# Side-chain replacements in a minibinder against an Azonexus DUF4376 protein

The target is a DUF4376 domain-containing protein from Azonexus sp., possibly a single domain of it: MMEVIDVKNCIWASPAQTLINCDVLFDGFGGYIPFSASPDDPEAHGVSIYNRALDGEFGPIGLYIAPQLTAPQLVDAVNARRDLLETQGFPHAGLWFQSDERSVARINSTALAAVSALMGGQNPAFPDWIAADNTPLQVNAAGVLALQASLTAHAGALHAHARILKAAINAATSIDELSMIDIEAGWP

The starting design is a 68-residue minibinder: MEKLLKELEKFLGAKVIEPPKISGEGVEITLRSPKGKRYIVFIHKENLENADPDNILNNHFALYPDRR

Co-folded model of the target and the binder:
């Protein structure tokens, strides 16, 4: 039987606020243990601790604190954010255009046709290129190449920023230095 | 996992007696104390992402009497 003597240091285990982490002293234990209280715990003591903590008996429940990532984990997160942002569109001519894999393939194949036309001394109109907000942009062959150049510049800026963040991560010599690196900041 | 099990055994003064049971909700670990009492430690999935392989005390868990 698990008799609860004391509970302290309650904090939410996640942003969803479905699990309370705390320090619990059970009768028969030599000290506090790092305990997780859930409303779905199969044991009466777990449900009781959760409900009593929720009612404020053990003081305030601290907000979730995300764990400090290691340098390799931060590098992986930077790469993931770069790759995500690369697919979330790019700016051109005051509009925002799609850069999912299909859109990029279409830009590149259309740019090839545009180059062929320009090499032949022609600058024909192409079908309108539709921005993410459905605004049509009129493009001729030179306009398609300008669109492709904007895609490439944005991707390049994303990759350059990722390199800056990874250099800072790899230069850090302590957890405190790592914690100061905001991998969400500064993206084009 | 092996580091986590070893640190848990040291912290609780008990021995892991079965392979850990892994599910989408977390990890269930069955231990036996020197006095023969069986305990189940359950680490919720929310806490598995927080695990520090060098410090088990940063891992929070639930404790159950062994029911089977």
């Amino acid at each position: 039987m698990m008799e609860v003597i004391d509970v302290k240091n309650c904090i939410w285990a996640s942003p969803a606020q479905t699990l309370i982490n705390c320090d619990v002293l059970f009768d028969g234990f030599g000290g506090y243990i790092p305990f997780s209280a859930s409303p779905d715990d199969p044991e009466a003591h777990g449900v009781s601790i959760y409900n009593r903590a929720l009612d404020g008996e053990f003081g305030p429940i601290g907000l979730y604190i995300a764990p400090q990532l290691t340098a390799p984990q931060l590098v992986d997160a930077v790469n993931a954010r770069r790759d995500l942002l690369e697919t979330q569109g790019f700016p051109h001519a005051g509009l925002w255009f799609q850069s999912d894999e299909r859109s990029v393939a279409r830009i590149n194949s259309t740019a090839l046709a545009a180059v062929s036309a320009l090499m032949g001394g022609q600058n024909p109109a192409f079908p309108d290129w539709i921005a993410a907000d459905n605004t049509p942009l009129q493009v001729n062959a030179a306009g398609v190449l300008a669109l492709q150049a904007s895609l490439t510049a944005h991707a390049g800026a994303l990759h350059a920023h990722a390199r800056i963040l990874k250099a800072a991560i790899n230069a850090a010599t302590s957890i405190d230095e790592l914690s100061m690196i905001d991998i969400e900041a500064g993206w084009p | 996992m092996e580091k986590l099990l070893k640190e848990l055994e040291k912290f609780l003064g008990a021995k892991v007696i079965e392979p850990p049971k892994i599910s989408g909700e977390g990890v269930e670990i069955t231990l036996r104390s020197p006095k023969g009492k069986r305990y189940i430690v359950f680490i919720h999935k929310e806490n598995l992402e927080n695990a520090d392989p060098d410090n088990i005390l940063n891992n929070h868990f639930a404790l159950y009497p062994d029911r089977r």

The site centres on a target strand spanning I33 to S36, which pairs with the binder's fourth strand through the backbone of F61. Nearby, binder H60 rests against target N21 and C22, and binder L63 meets hydrophobic target residues M2, F26, F29 and I33. Binder Y64, P65 and R67 lie along the target's acidic D41–E43 loop, while binder H44 and E46 cover target L19.

All structures and binding effects described here come from computation, not experiment. Each mutant is compared with the parent sequence, meaning the best design up to that point.

## 1. A62M

The A62M mutant ranks worse. In the binder's fourth strand, alanine only grazes target F35, S36 and D41, whereas methionine packs against S36. Binder E46 gains hydrogen bonds to target S14 and T18, but binder F61 loses a backbone hydrogen bond to S36. The longer side chain may crowd the paired strands.

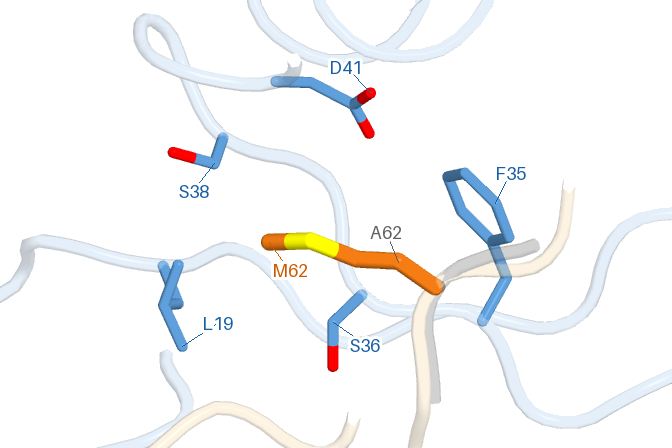
A62M beside target L19, F35, S36, S38 and D41, with the old side chain gray, the new one orange and target residues blue. Each close-up shows one of several predicted models, with close polar atoms joined by dashes; the text counts only contacts that most of the models share.

## 2. A14M

A14M is predicted to stabilize the complex. The alanine in this binder loop has no lasting contact with the target, but methionine reaches target F29, and binder R67 adds packing against target E43. A flexible, sulfur-containing side chain suits an aromatic ring, which plausibly explains the gain. This mutant becomes the parent sequence.

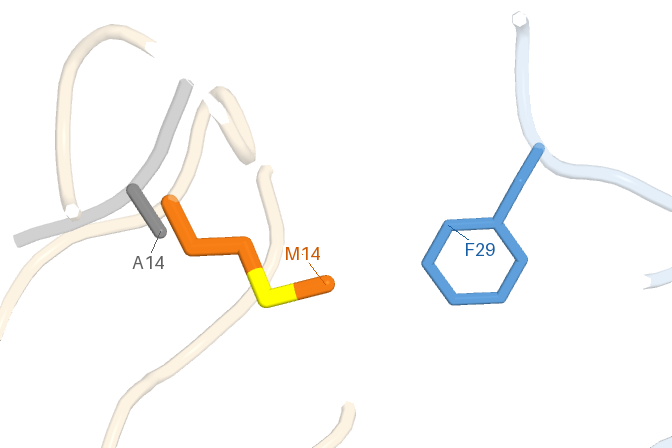
A14M with target F29.

## 3. H44L

With H44L, the design ranks far worse. Histidine in the binder's third strand packs on target L19, and the mutant has no reliably predicted binding mode. Although leucine might seem a natural partner for another leucine, the position may need a flat ring or a polar group.

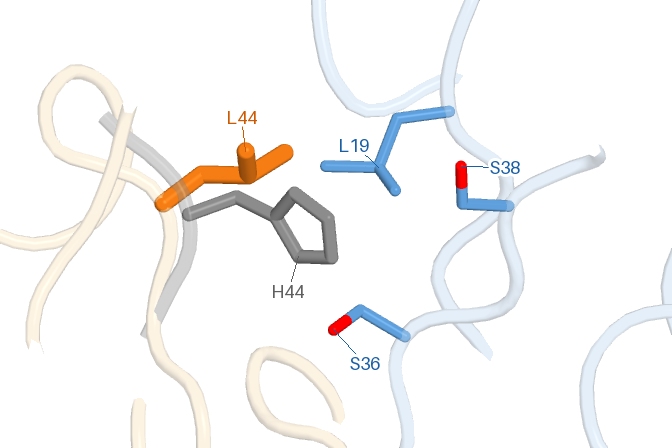
H44L overlaid on the parent's pose, with target L19, S36 and S38.

## 4. L63K

L63K is predicted to destabilize the complex severely. In the parent sequence, this fourth-strand leucine sits among target M2, F29, I33 and F35, and its backbone hydrogen-bonds to target H45. The lysine mutant cannot be placed with confidence, probably because burying a charge among nonpolar side chains is costly.

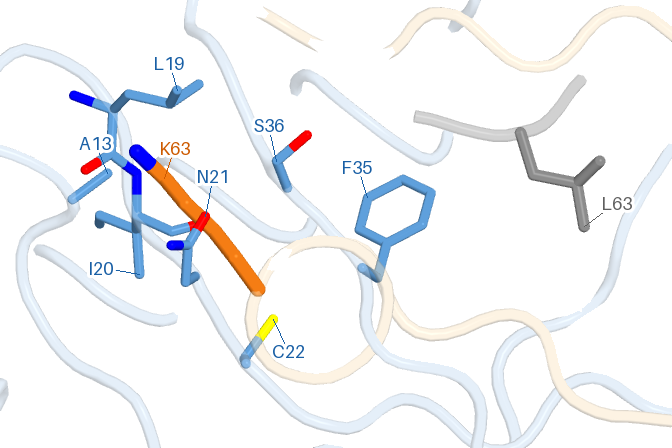
L63K superimposed on the parent's pose, with target residues including L19, C22, F35 and S36.

## 5. F11L + R67K

F11L + R67K leaves the ranking essentially unchanged. In the binder's first helix, leucine keeps the phenylalanine's contact with target P34 but loses I33, while binder L12 picks up target F29. Lysine in the terminal loop preserves the salt bridge to target E43 without arginine's additional packing. Retaining hydrophobicity and charge seems sufficient, although opposing effects could cancel. Neither replacement is kept.

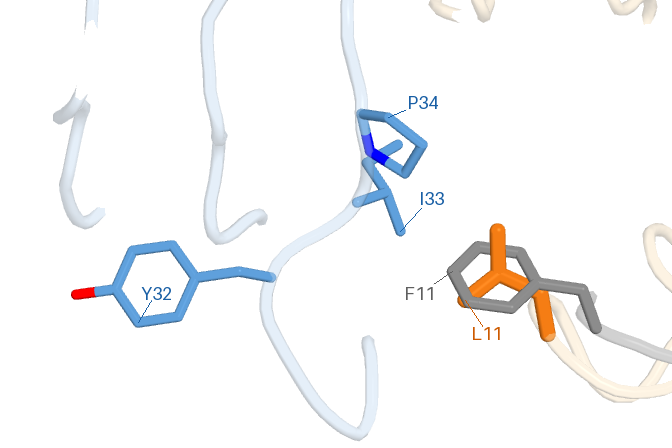
F11L, one replacement of the pair, with target Y32, I33 and P34.

## 6. L63R

The L63R mutant ranks far worse. Arginine retains the backbone hydrogen bond to target H45 but none of leucine's packing on M2, F29, I33 and F35. Binder P65 and R67 also lose packing on target M2 and E43, respectively. Together with L63K, this suggests that the hydrophobic pocket cannot accommodate a positive charge.

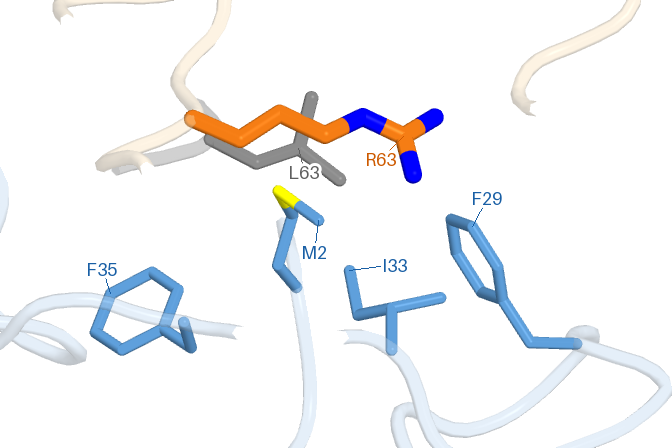
L63R with target M2, F29, I33 and F35.

## 7. H60F + F61L

A large predicted destabilization follows H60F + F61L. In the parent sequence, binder loop residue H60 lies against target N21, C22, P34 and F35, while F61 packs on P34 and pairs with the backbone of P34 and S36. The mutant yields no dependable pose. One replacement removes polar ring nitrogens and the other an aromatic face, and this mutant cannot separate their effects.

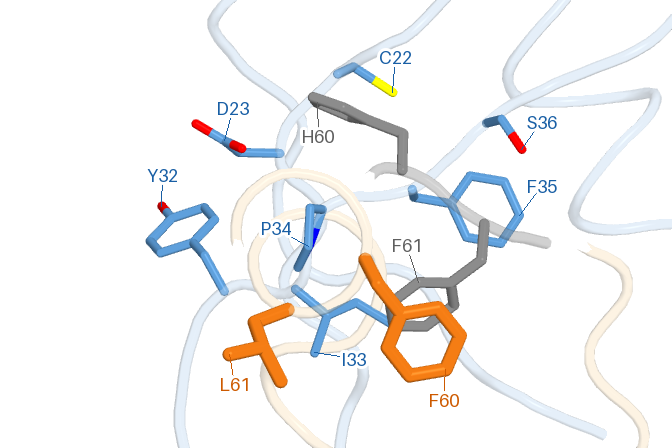
H60F + F61L overlaid on the parent's pose, with target C22, D23 and Y32 through S36.

## 8. Y64F

Y64F ranks far below the parent sequence. The tyrosine, in the binder's fourth strand, packs on target P42 and E43, and without its hydroxyl the binding mode becomes uncertain. A polar tip may suit this acidic loop, but the tyrosine shows no hydrogen bond to the target, so the contacts do not explain so large a loss.

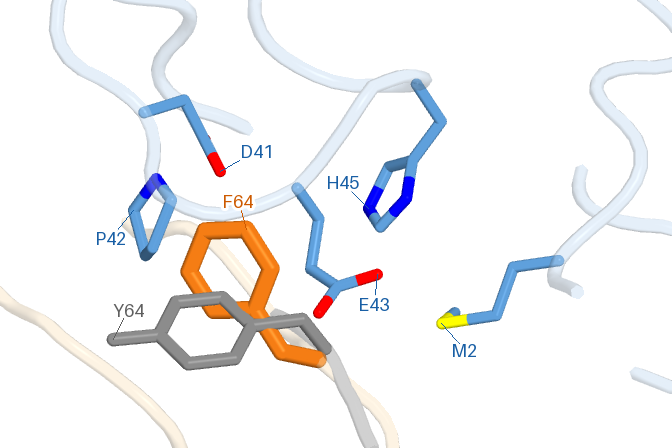
Y64F superimposed on the parent's pose, with target M2, D41, P42, E43 and H45.

## 9. H44Y

H44Y makes no appreciable difference to the ranking. Tyrosine keeps histidine's contact with target L19 and extends to S36 and S38. Its acceptance, unlike leucine's, fits a preference for a ring with some polarity, although the wider contact brings no clear benefit. The parent sequence stays as it is.

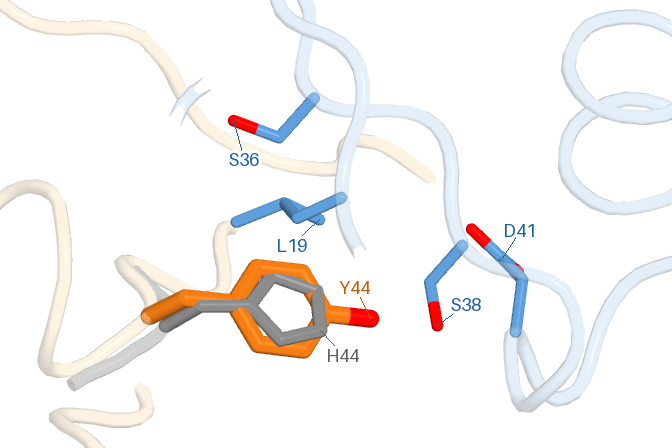
H44Y with target L19, S36, S38 and D41.

## 10. F11W + E46K

Together, F11W + E46K are predicted to destabilize the complex greatly. Tryptophan touches target P34 but no longer I33. In the binder's second helix, lysine retains glutamate's contact with target S14 but loses L19. The I33 contact also disappears in mutant 5 without evident penalty, so the larger ring or the charge reversal is a likelier cause, though neither is isolated.

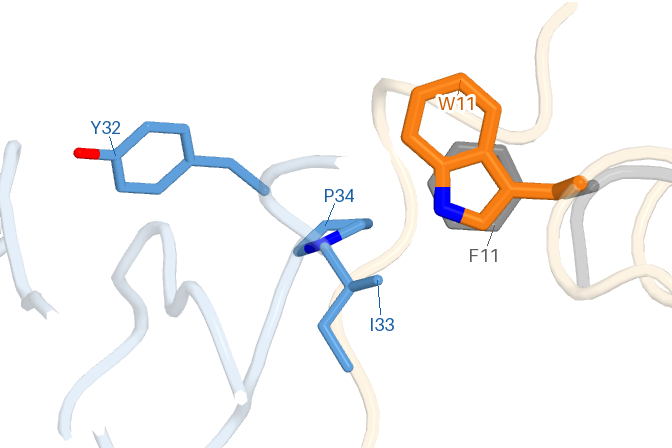
F11W, one replacement of the pair, with target Y32, I33 and P34.

## 11. L57Q

The L57Q mutant ranks better and becomes the parent sequence. Both leucine and glutamine in this binder loop only brush target P34. Elsewhere, binder E46 gains hydrogen bonds to target S14 and T18, and binder F11 loses contact with target I33. Glutamine may suit the interface edge or shift the binder subtly, but local contacts do not account for the improvement.

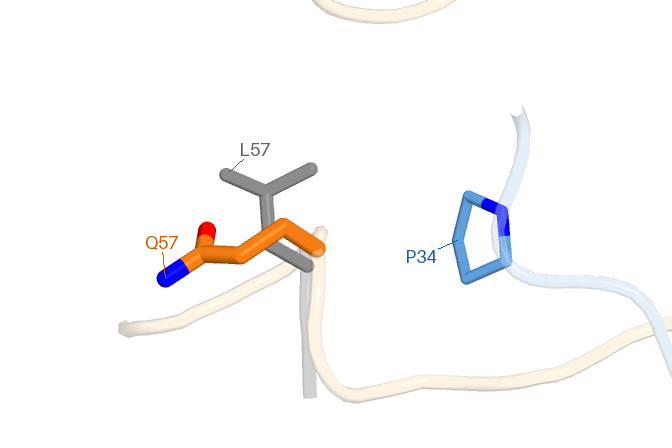
L57Q with target P34.

## 12. N47D + Y64A

N47D + Y64A ranks much worse, with no convincing placement on the target. In the parent sequence, N47 of the binder's second helix hydrogen-bonds to target N21, and Y64 packs on target P42 and E43. Aspartate removes a hydrogen-bond donor and adds a charge, while alanine removes the ring. Y64F makes position 64 a plausible culprit, but N47D may also contribute.

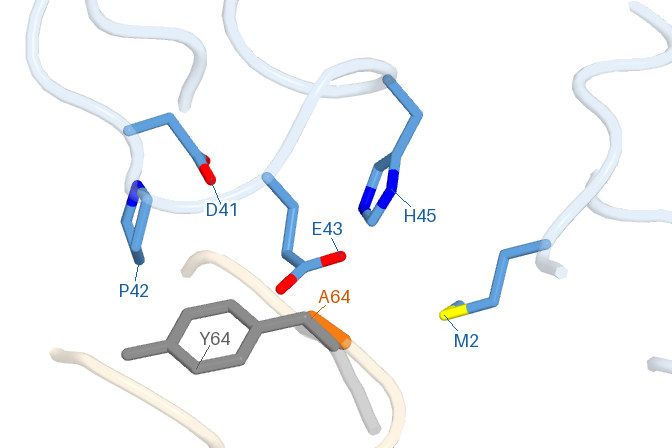
Y64A from the double mutant, overlaid on the parent's pose, with target M2, D41, P42, E43 and H45.

## 13. F61L

On its own, F61L is predicted to destabilize the complex sharply. Leucine preserves the backbone pairing with target P34 and S36 and still touches I33, but loses phenylalanine's packing on P34. Binder F11 regains target I33 without rescuing the design. Aromatic rings stack well against proline, so that lost contact probably matters, and it may contribute to the result for mutant 7.

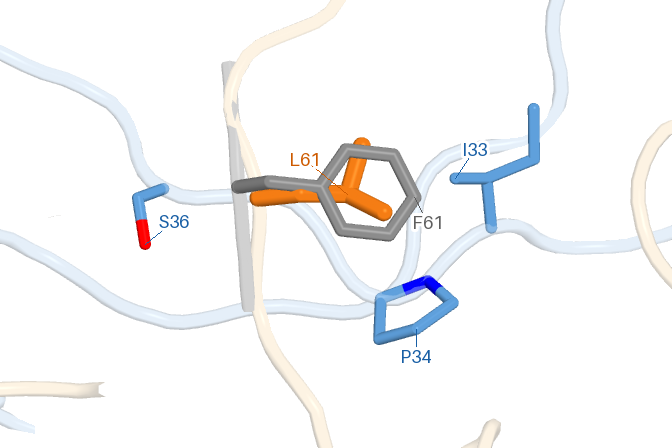
F61L with target I33, P34 and S36.

## 14. F61V

F61V ranks worse. Valine maintains the backbone hydrogen bonds to target P34 and S36 but packs on neither I33 nor P34, again suggesting that strand pairing cannot substitute for the ring. The contacts do not explain why the penalty is smaller than leucine's, although valine's preference for strands may help.

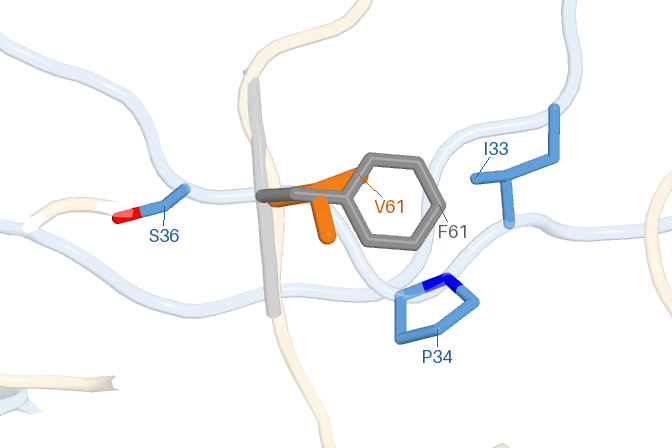
F61V with target I33, P34 and S36.

## 15. H60R

With H60R, the design falls far down the ranking. Arginine keeps histidine's packing on target N21, P34 and F35, exchanges packing on C22 for a hydrogen bond to its backbone, and forms a salt bridge with target D23. These additions look favorable, but the compact ring may fit better, and the cost of ordering and desolvating arginine may outweigh them.

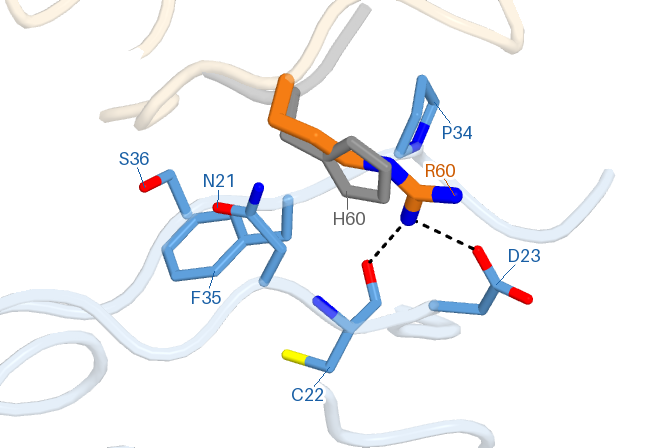
H60R with target N21, C22, D23, P34, F35 and S36.

## 16. H44Y + Y64R

H44Y + Y64R is predicted to stabilize the complex, and both replacements are kept. Y44 again adds target S36 and S38 to its L19 contact. R64 preserves tyrosine's packing on target P42 and E43 and forms a salt bridge with D41. Binder F61 recovers a backbone hydrogen bond to target S36, and binder L63 and P65 gain contact with target F26 and E43, respectively. Binder E46 loses its hydrogen bonds to target S14 and T18.

Since H44Y alone is neutral on an earlier parent sequence, charge complementarity at position 64 is an attractive explanation. Y64R is never tested alone, however, so the gain belongs to the pair.

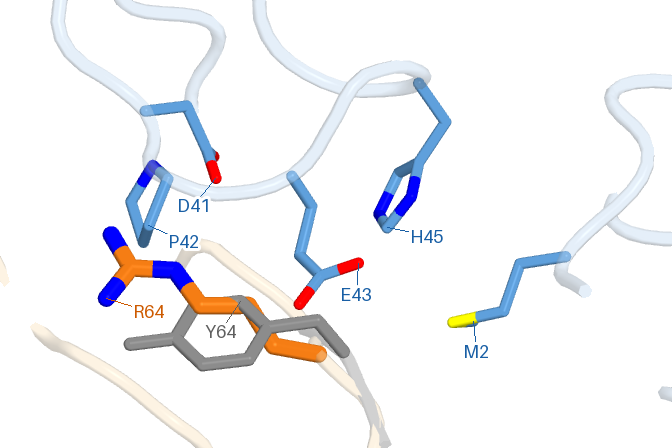
Y64R, one replacement of the pair, with target M2, D41, P42, E43 and H45.

## The final design and the target's preferences

The best design carries A14M + H44Y + L57Q + Y64R, ranks far better than the start, and has a confidently predicted interface: MEKLLKELEKFLGMKVIEPPKISGEGVEITLRSPKGKRYIVFIYKENLENADPDNIQNNHFALRPDRR

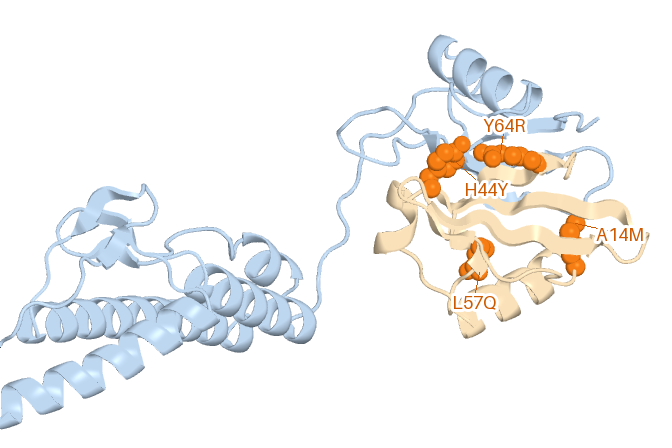
The final complex, with the target pale blue, the binder pale orange and side chains that differ from the start as orange spheres.

The predictions favor a binder whose fourth strand pairs with target P34 and S36, with binder positions 60, 61, 63 and 64 carrying the interface. They favor histidine at 60, phenylalanine at 61 against target I33 and P34, and leucine at 63 in the hydrophobic pocket. Position 64 appears to need a large side chain with a polar end, either tyrosine or, alongside Y44, arginine reaching target D41.

Around this core, the modelled preferences are for alanine at binder position 62, methionine at 14 against target F29, histidine or tyrosine at 44 over target L19, and glutamine at 57. Binder F11, E46, N47 and R67 are retained but never varied individually. The predictions argue against positive charge at 60 or 63, aliphatic replacements of the rings at 44 or 61, a long side chain at 62, and phenylalanine at 64.